The target is a YbjN domain-containing protein from Celeribacter: MLRSTALSATFGALMTLTALPAWAETSVLTFDDLDTFEELLSGFGSVERDTDGEDDPMFRGRISGVPYTLYFYGCENHRDCNNGTFVAYFDGADYSTDAGTINDYNNGYRFGKASVDGDGDLEINYSFAFKGGITREALDDTFDWWRVILEQAEEHFE

The starting design is a 74-residue minibinder: QNMTLVEAAQEFVRRAEKFDAPEARSLAERFRAYAEEGARVEGDPEGERRLRRRIDALKDEFFEFKAEWNAQNR

Backbone model:
């Protein structure tokens, strides 16, 4: 007969001592947490929630005097969206927007994408995915990258 | 180049008028009013500084509208 009852109890006790609450290990945000998205965005400047022309939620904000919009995509029935795109425009008359300057930005910086539209205006955009959820810390870092992207763009295209 | 306050405001009237939307028509009317004010404040440095700030703020509104318009087609 196995007298390993003490080993099983010892192993069981060690597992219960190291067990963490499930919520502490895997807390993530989804599209159900737009109030938290708004709270985090408000740490970078003014922000308000609105709806776009498709009735999807969106955010309008401003970082260091630069207006931007955050749109959501990968949606089901105007909800359960799983990715977003930040967009900002700069008046092309005030910035260096030749193809070489655009290519240097796109080759030299992470995450941001620069393009010139049909009116000659500079568009900066930044897309991120959160399908399957995203931690609060990762989302805050994502939004801090949007601030960095805009600062880099303003300096680079100046 | 063609960067006077009147010329800048008139360019944005033209840009806003490209869009078939009430918001764009309102923007165009407001830019037009600023173009008229630009002519009136010519040679008044304080008036020109105040008008430049208002034109820059209205350009921000226009680009917010443009971003929303373009997002509907993405």
């Amino acid at each position: 007969m196995l007298r390993s009852t003490a080993l099983s109890a010892t192993f069981g006790a060690l597992m219960t001592l190291t067990a963490l609450p499930a919520w502490a290990e895997t807390s993530v945000l989804t599209f159900d947490d737009l109030d938290t998205f708004e709270e985090l965005l408000s740490g970078f400047g003014s922000v308000e929630r609105d709806t776009d022309g498709e009735d999807d939620p969106m955010f309008r904000g401003r970082i260091s005097g630069v207006p931007y919009t955050l749109y959501f995509y990968g949606c089901e029935n105007h909800r359960d969206c799983n990715n977003g795109t930040f967009v900002a425009y700069f008046d092309g008359a005030d910035y260096s927007t030749d193809a070489g300057t655009i290519n240097d930005y796109n080759n030299g910086y992470r995450f941001g994408k620069a393009s010139v539209d049909g009116d000659g205006d500079l568009e900066i955009n930044y897309s991120f995915a959160f399908k399957g959820g995203i931690t609060r810390e990762a989302l805050d870092d994502t939004f801090d990258w949007w601030r960095v992207i805009l600062e880099q763009a303003e300096e680079h295209f100046e | 180049q063609n960067m006077t306050l009147v010329e800048a405001a008139q360019e944005f009237v033209r840009r806003a008028e490209k869009f078939d939307a009430p918001e764009a028509r309102s923007l165009a009317e407001r830019f037009r009013a600023y173009a008229e004010e630009g002519a009136r404040v010519e040679g008044d440095p304080e008036g020109e500084r105040r008008l430049r700030r208002r034109i820059d703020a209205l350009k921000d509104e226009f680009f917010e509208f443009k971003a929303e318009w373009n997002a509907q087609n993405r």

The site lies mostly across the target's β-strands. It has an aromatic patch around Tyr71 and Tyr89, basic residues at Arg60 and Arg62, and many acidic ones, including Asp91, Asp94, Asp117, Asp119 and Asp121. The binder rests its third helix on this surface, with support from its first.

All structures and binding effects here are computed, and none has been tested experimentally. Each variant is made from, and compared with, the parent sequence, meaning the best design so far.

What does R15K do in the binder's first helix?

Prediction: The variant is expected to bind far more tightly and becomes the parent sequence. Arg15 forms a salt bridge with target Asp121. Lysine keeps that bridge, adds one to target Asp91 and rests against Asp119. The charge is unchanged, so its compact tip may simply fit better among these carboxylates.

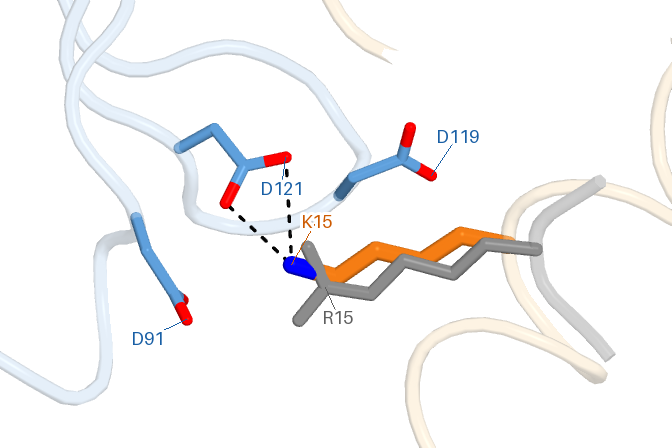
R15K near target Asp91, Asp119 and Asp121, with the old side chain in gray, the new one in orange and target residues in blue. Only one of the repeated predictions is pictured each time, with dashes for its possible hydrogen bonds; the description keeps to bonds found in a majority of the models.

What happens when E64L replaces a charge in the third helix?

Prediction: Modelled affinity is about the same, and the parent sequence stays. Glu64's salt bridge with target Arg60 gives way to leucine contacts with target Pro67 and Tyr68, while binder Ala67 now meets target Thr69. The added packing may offset the lost charge pair.

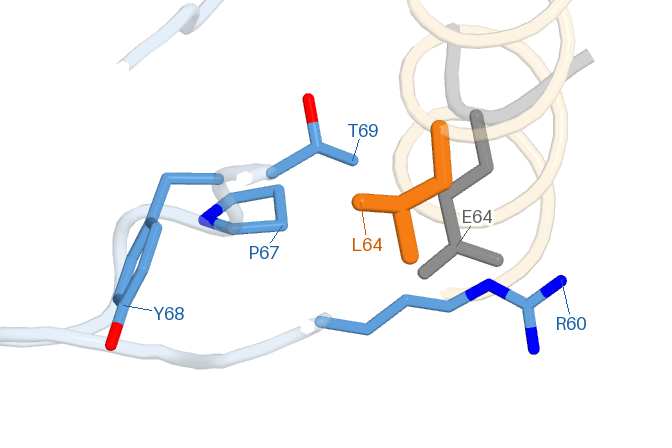
E64L beside target Arg60, Pro67, Tyr68 and Thr69.

How does M3R fare in the binder's N-terminal loop?

Prediction: The modelled interaction gets stronger, and the mutation is carried forward. Met3 only grazes target Ala93. Arginine settles against it and forms salt bridges with target Asp91 and Asp94, suggesting that a long, positive side chain suits this acidic edge.

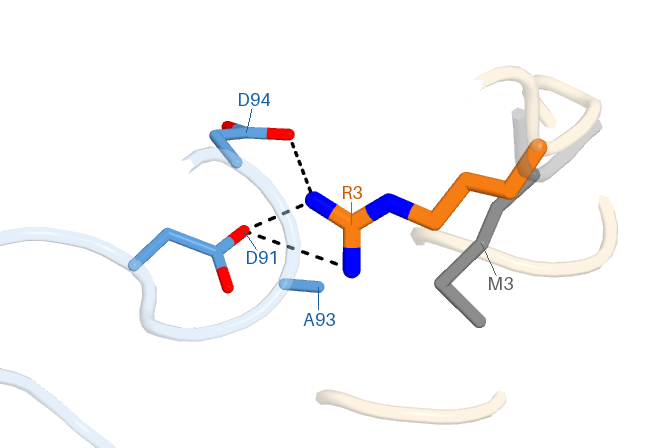
M3R with target Asp91, Ala93 and Asp94.

What if R3M, F19L and E64K are made together?

Prediction: This variant is expected to be a weaker binder and is dropped. Methionine gives up Arg3's bridges to target Asp91 and Asp94. Lys64 lies against target Pro67 without the old bridge to Arg60, and binder Glu68 loses its backbone hydrogen bond to target Tyr71. Neither Phe19 nor Leu19 holds a contact with the target. The lost charge pairs are plausible causes, but the mutations' effects cannot be separated.

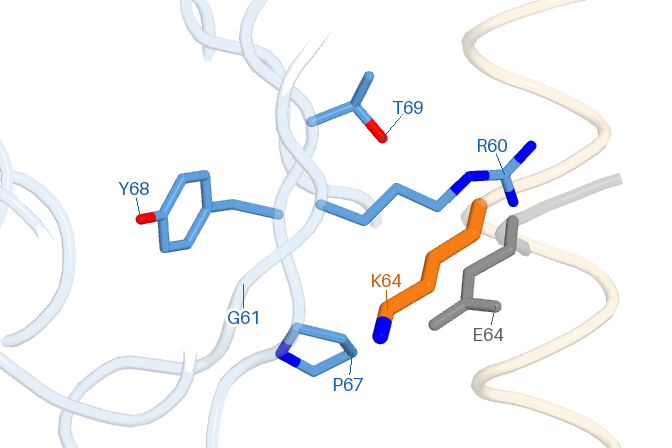
E64K near target Arg60, Pro67 and Tyr68.

Does Q1S matter at the binder's very first residue?

Prediction: Computed affinity is essentially unchanged, so Gln1 stays. Glutamine brushes target Ala93, and serine brushes both Ala93 and Asp94. Neither polar side chain engages the surface closely.

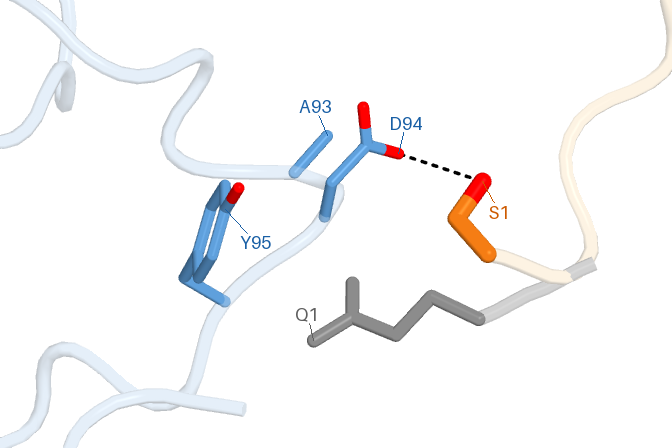
Q1S beside target Ala93, Asp94 and Tyr95.

What about Q1M at the same position?

Prediction: The variant is expected to bind about as well as the parent sequence and is not kept. Methionine makes fuller contact with target Ala93 than glutamine does, but a small nonpolar contact at the end of the chain apparently adds little.

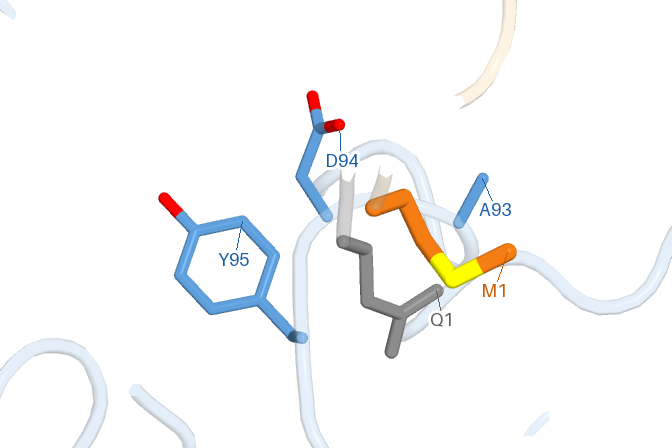
Q1M beside target Ala93, Asp94 and Tyr95.

How does the third helix respond to E68S?

Prediction: The modelled interaction holds steady, and the parent sequence is retained. Glu68 has a salt bridge to target Arg60 and a backbone hydrogen bond to target Tyr71. Serine replaces these with a hydrogen bond to Arg60. Binder Glu64 also loses its bridge to that arginine, while binder Gln72 gains contact with target Asp52. The new contacts may compensate for the losses.

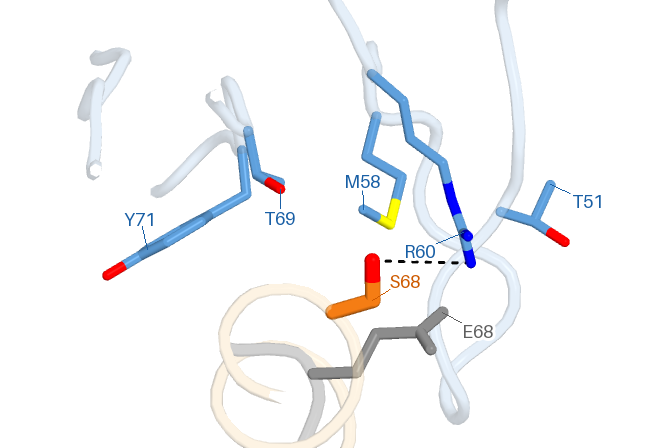
E68S among target Met58, Arg60 and Tyr71.

What does K15R do now that the binder carries Arg3?

Prediction: Computed affinity decreases sharply, so Lys15 stays. Arginine bridges target Asp91 and Asp121 just as lysine does, but loses the contact with Asp119. A like-charge approach between binder Glu11 and target Asp91, which arrived with M3R, also disappears, and that ought to help. The contacts therefore explain little of so large a drop, and side-chain shape may matter more.

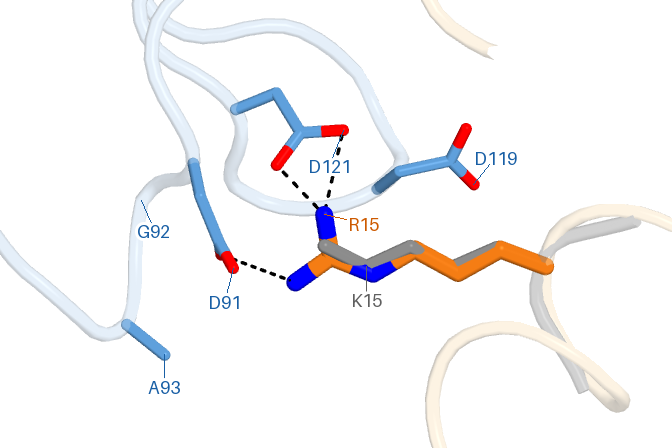
K15R near target Asp91, Asp119 and Asp121.

What is the effect of K59H in the third helix?

Prediction: The variant is predicted to bind more weakly and is set aside. Lys59 forms salt bridges with target Asp91 and Asp94, whereas histidine scarcely reaches Asp91. Binder Phe63 also loses contact with target Phe90. Being shorter and mostly neutral, histidine is probably a poor partner for these aspartates.

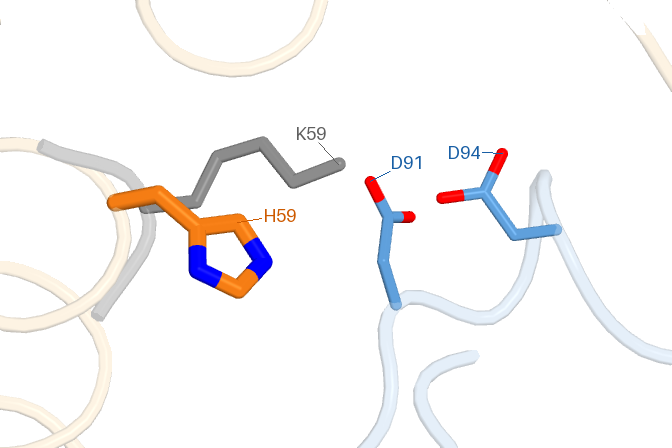
K59H with target Asp91 and Asp94.

How does F12L play out in the first helix?

Prediction: The modelled interaction gets weaker, and Phe12 is retained. Its ring lies against target Asp91, while leucine makes no lasting contact with the target. The smaller side chain seems unable to fill the same space.

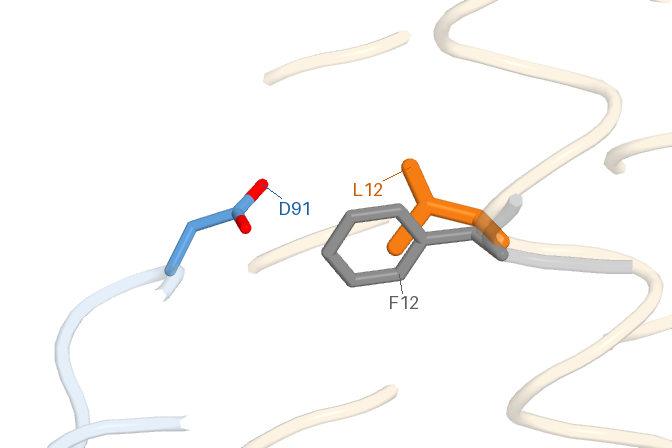
F12L next to target Asp91.

What follows from F63K in the third helix?

Prediction: A far weaker binder is expected, and the mutation is discarded. Phe63 nestles against target Tyr89, Phe90, Asp91 and Asp121. With lysine, the binder cannot be placed reliably, so its new contacts are unknown. A positive charge apparently cannot replace the ring's broad surface, even with acids nearby.

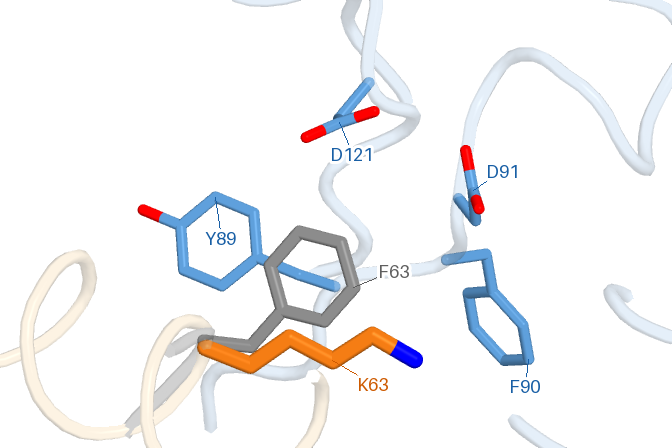
F63K with target Tyr89, Phe90, Asp91 and Asp121.

And K66Y, one helical turn along?

Prediction: Modelled affinity decreases steeply, leaving the parent sequence in place. Lys66 lies along target Tyr89 and bridges Asp117, Asp119 and Asp121. The tyrosine variant has no dependable modelled position on the target, plausibly because a bulky neutral ring cannot satisfy this cluster of negative charge.

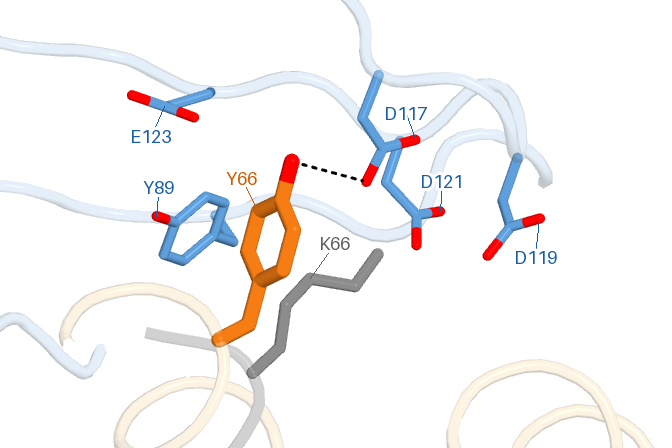
K66Y with target Tyr89, Asp117, Asp119 and Asp121.

What do R3Y, K15R and E68K do in combination?

Prediction: The variant is predicted to bind far more weakly and is not adopted. Tyr3 loses Arg3's hold on target Asp91, Ala93 and Asp94. Arg15 keeps contact with target Asp119 and Asp121 but lacks the Asp91 bridge. Lys68 leaves target Arg60 and Tyr71 for a bridge to Asp50 and contact with Met58. K15R alone produces a large predicted loss, so it may account for much of this one, though the other mutations' shares are unknown.

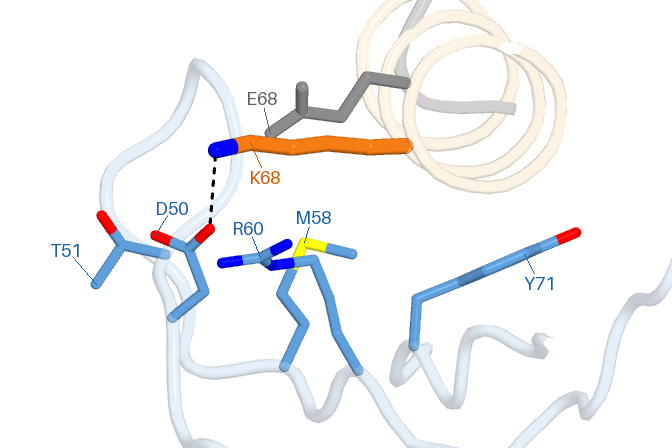
E68K among target Asp50, Met58, Arg60 and Tyr71.

What happens when E68D shortens that acidic side chain?

Prediction: Computed affinity increases, and Asp68 joins the parent sequence. Aspartate preserves the salt bridge to target Arg60 and the backbone hydrogen bond to target Tyr71, and adds another hydrogen bond to that tyrosine. Removing a methylene group appears to position the carboxylate to serve both partners.

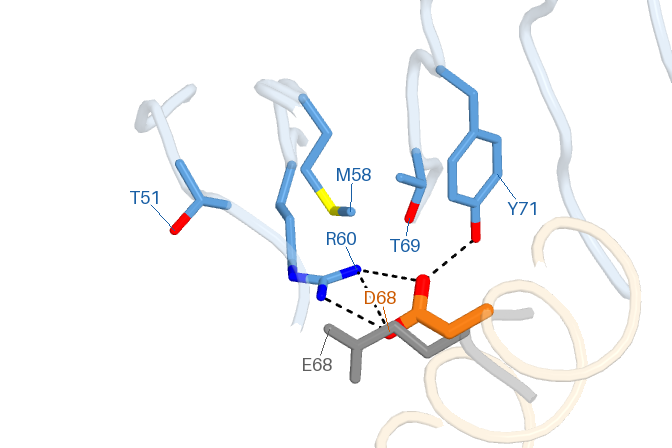
E68D among target Met58, Arg60 and Tyr71.

How do K15H, F63L and A67L fare together?

Prediction: The modelled interaction gets much weaker, and none of them is kept. The binder shifts on the target. His15 hydrogen-bonds to target Asp91 in place of lysine's contacts with Asp119 and Asp121. Leu63 only skims target Pro67 and Tyr89, giving up the ring's broad packing. Leu67 meets target Pro67, Tyr68 and Tyr89 but loses Tyr71. Binder Arg3 and Lys59 also lose their bridges to target Asp91, as does binder Lys18 to target Asp119. No single mutation can be blamed for so broad a rearrangement.

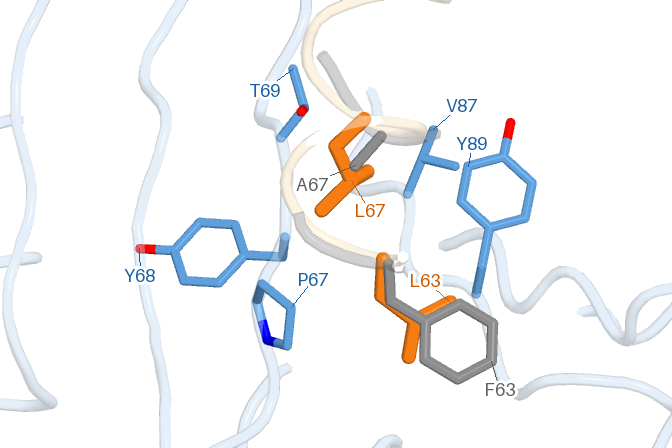
A67L and F63L near target Pro67, Tyr68 and Tyr89, with the old binder overlaid on the new pose.

What does the added hydroxyl of F12Y do?

Prediction: The variant is expected to bind more weakly, so Phe12 remains. Tyrosine keeps the contact with target Asp91 and adds a hydrogen bond to it. However, binder Arg3 and Lys59 lose their bridges to target Asp94, and binder Phe63 loses target Phe90. The new bond seems to come at its neighbors' expense.

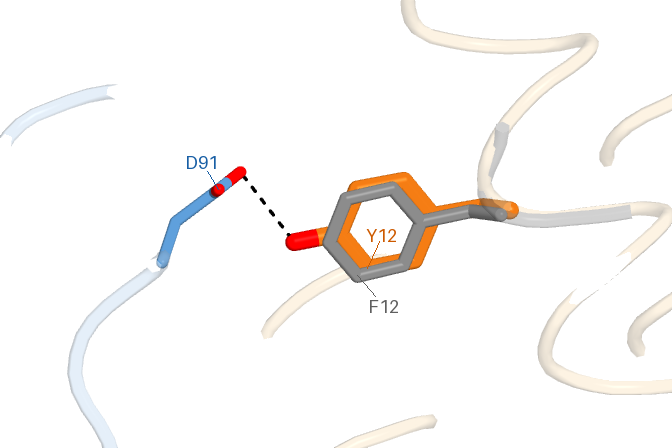
F12Y next to target Asp91.

What about a hydroxyl in the third helix, through A67S?

Prediction: Modelled affinity barely moves, and the parent sequence stays. Like alanine, serine touches target Tyr89 and has a backbone hydrogen bond to target Tyr71. It exchanges alanine's packing against Tyr71 for a further hydrogen bond, apparently an even trade.

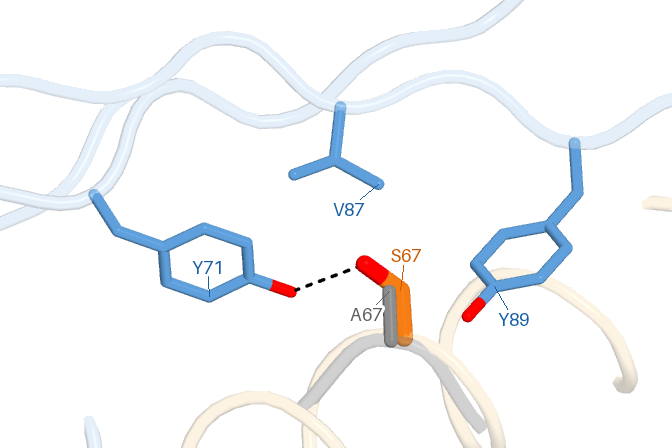
A67S with target Tyr71, Val87 and Tyr89.

What results from combining Q1S, F19R and A67S?

Prediction: This variant is expected to be a stronger binder, and all three mutations are carried forward. In the loop after the first helix, Phe19 has no stable target contact, but Arg19 bridges target Asp119. Binder Lys18 also gains a hydrogen bond to the backbone of target Gly118. Ser1 remains peripheral, and Ser67 again hydrogen-bonds to target Tyr71. Since each serine mutation is neutral alone, F19R is the likeliest contributor, although it is not tested by itself.

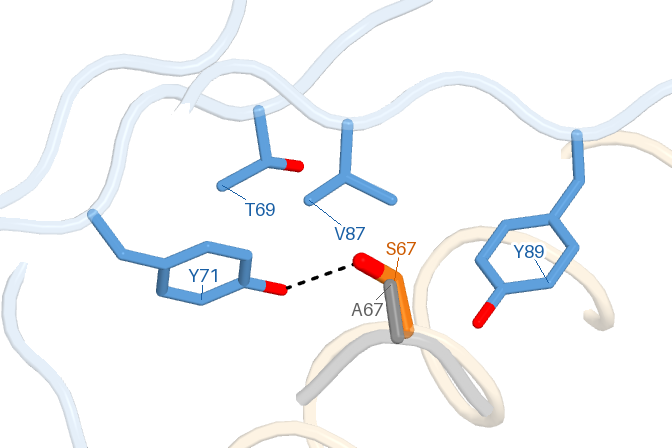
A67S with target Thr69, Tyr71, Val87 and Tyr89.

What does K66G do to this parent sequence?

Prediction: Computed affinity decreases greatly, and Lys66 is retained. Glycine gives up the contact with target Tyr89 and the bridges to Asp117, Asp119 and Asp121. Binder Lys18 loses its bond to target Gly118, and binder Glu64 its bridge to target Arg60. New packing by binder Phe65 and Ser67 does not appear to compensate. Together with K66Y, this suggests a need for a long, positive side chain here, and glycine may also loosen the helix.

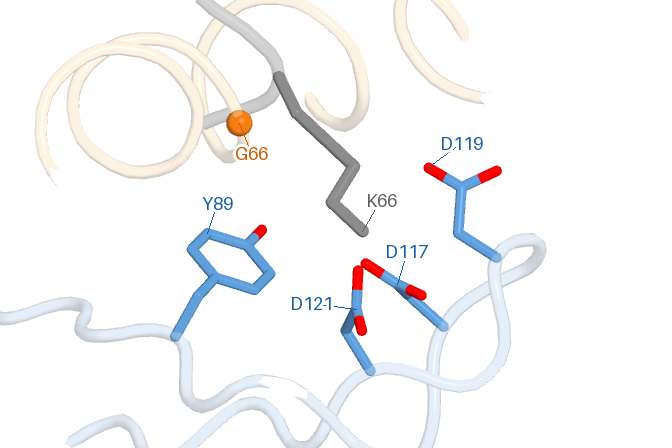
K66G with target Tyr89, Asp117, Asp119 and Asp121.

The best design overall carries Q1S, M3R, R15K, F19R, A67S and E68D, and is predicted to bind far more tightly than the start, with a confidently modelled interface.

Its sequence is: SNRTLVEAAQEFVRKAEKRDAPEARSLAERFRAYAEEGARVEGDPEGERRLRRRIDALKDEFFEFKSDWNAQNR

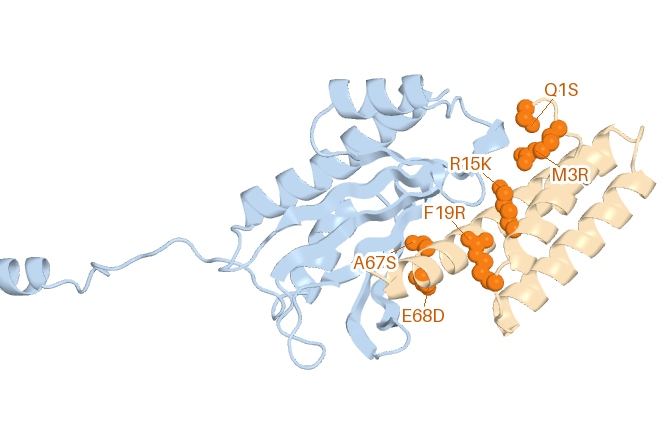
The final complex, with the target in pale blue, the binder in pale orange and side chains that differ from the start as orange spheres.

Against this target, the predictions favor positive side chains around an aromatic center. Binder Phe63 supplies that center against target Tyr89 and Phe90, while binder Phe12 covers target Asp91. Binder Arg3 and Lys59 pair with target Asp91 and Asp94, and binder Lys15, Lys18, Arg19 and Lys66 engage the target's acidic stretch from Asp117 to Asp121. At binder position 15, lysine is strongly favored over arginine despite their equal charge.

Near target Arg60 and Tyr71, the predictions favor a short acidic side chain at binder position 68. Binder positions 1, 64 and 67 look more forgiving, tolerating the single mutations tried there. The changes to avoid are replacing Phe63, removing the positive charge at 59 or 66, returning to arginine at 15, and swapping Phe12 for leucine or tyrosine.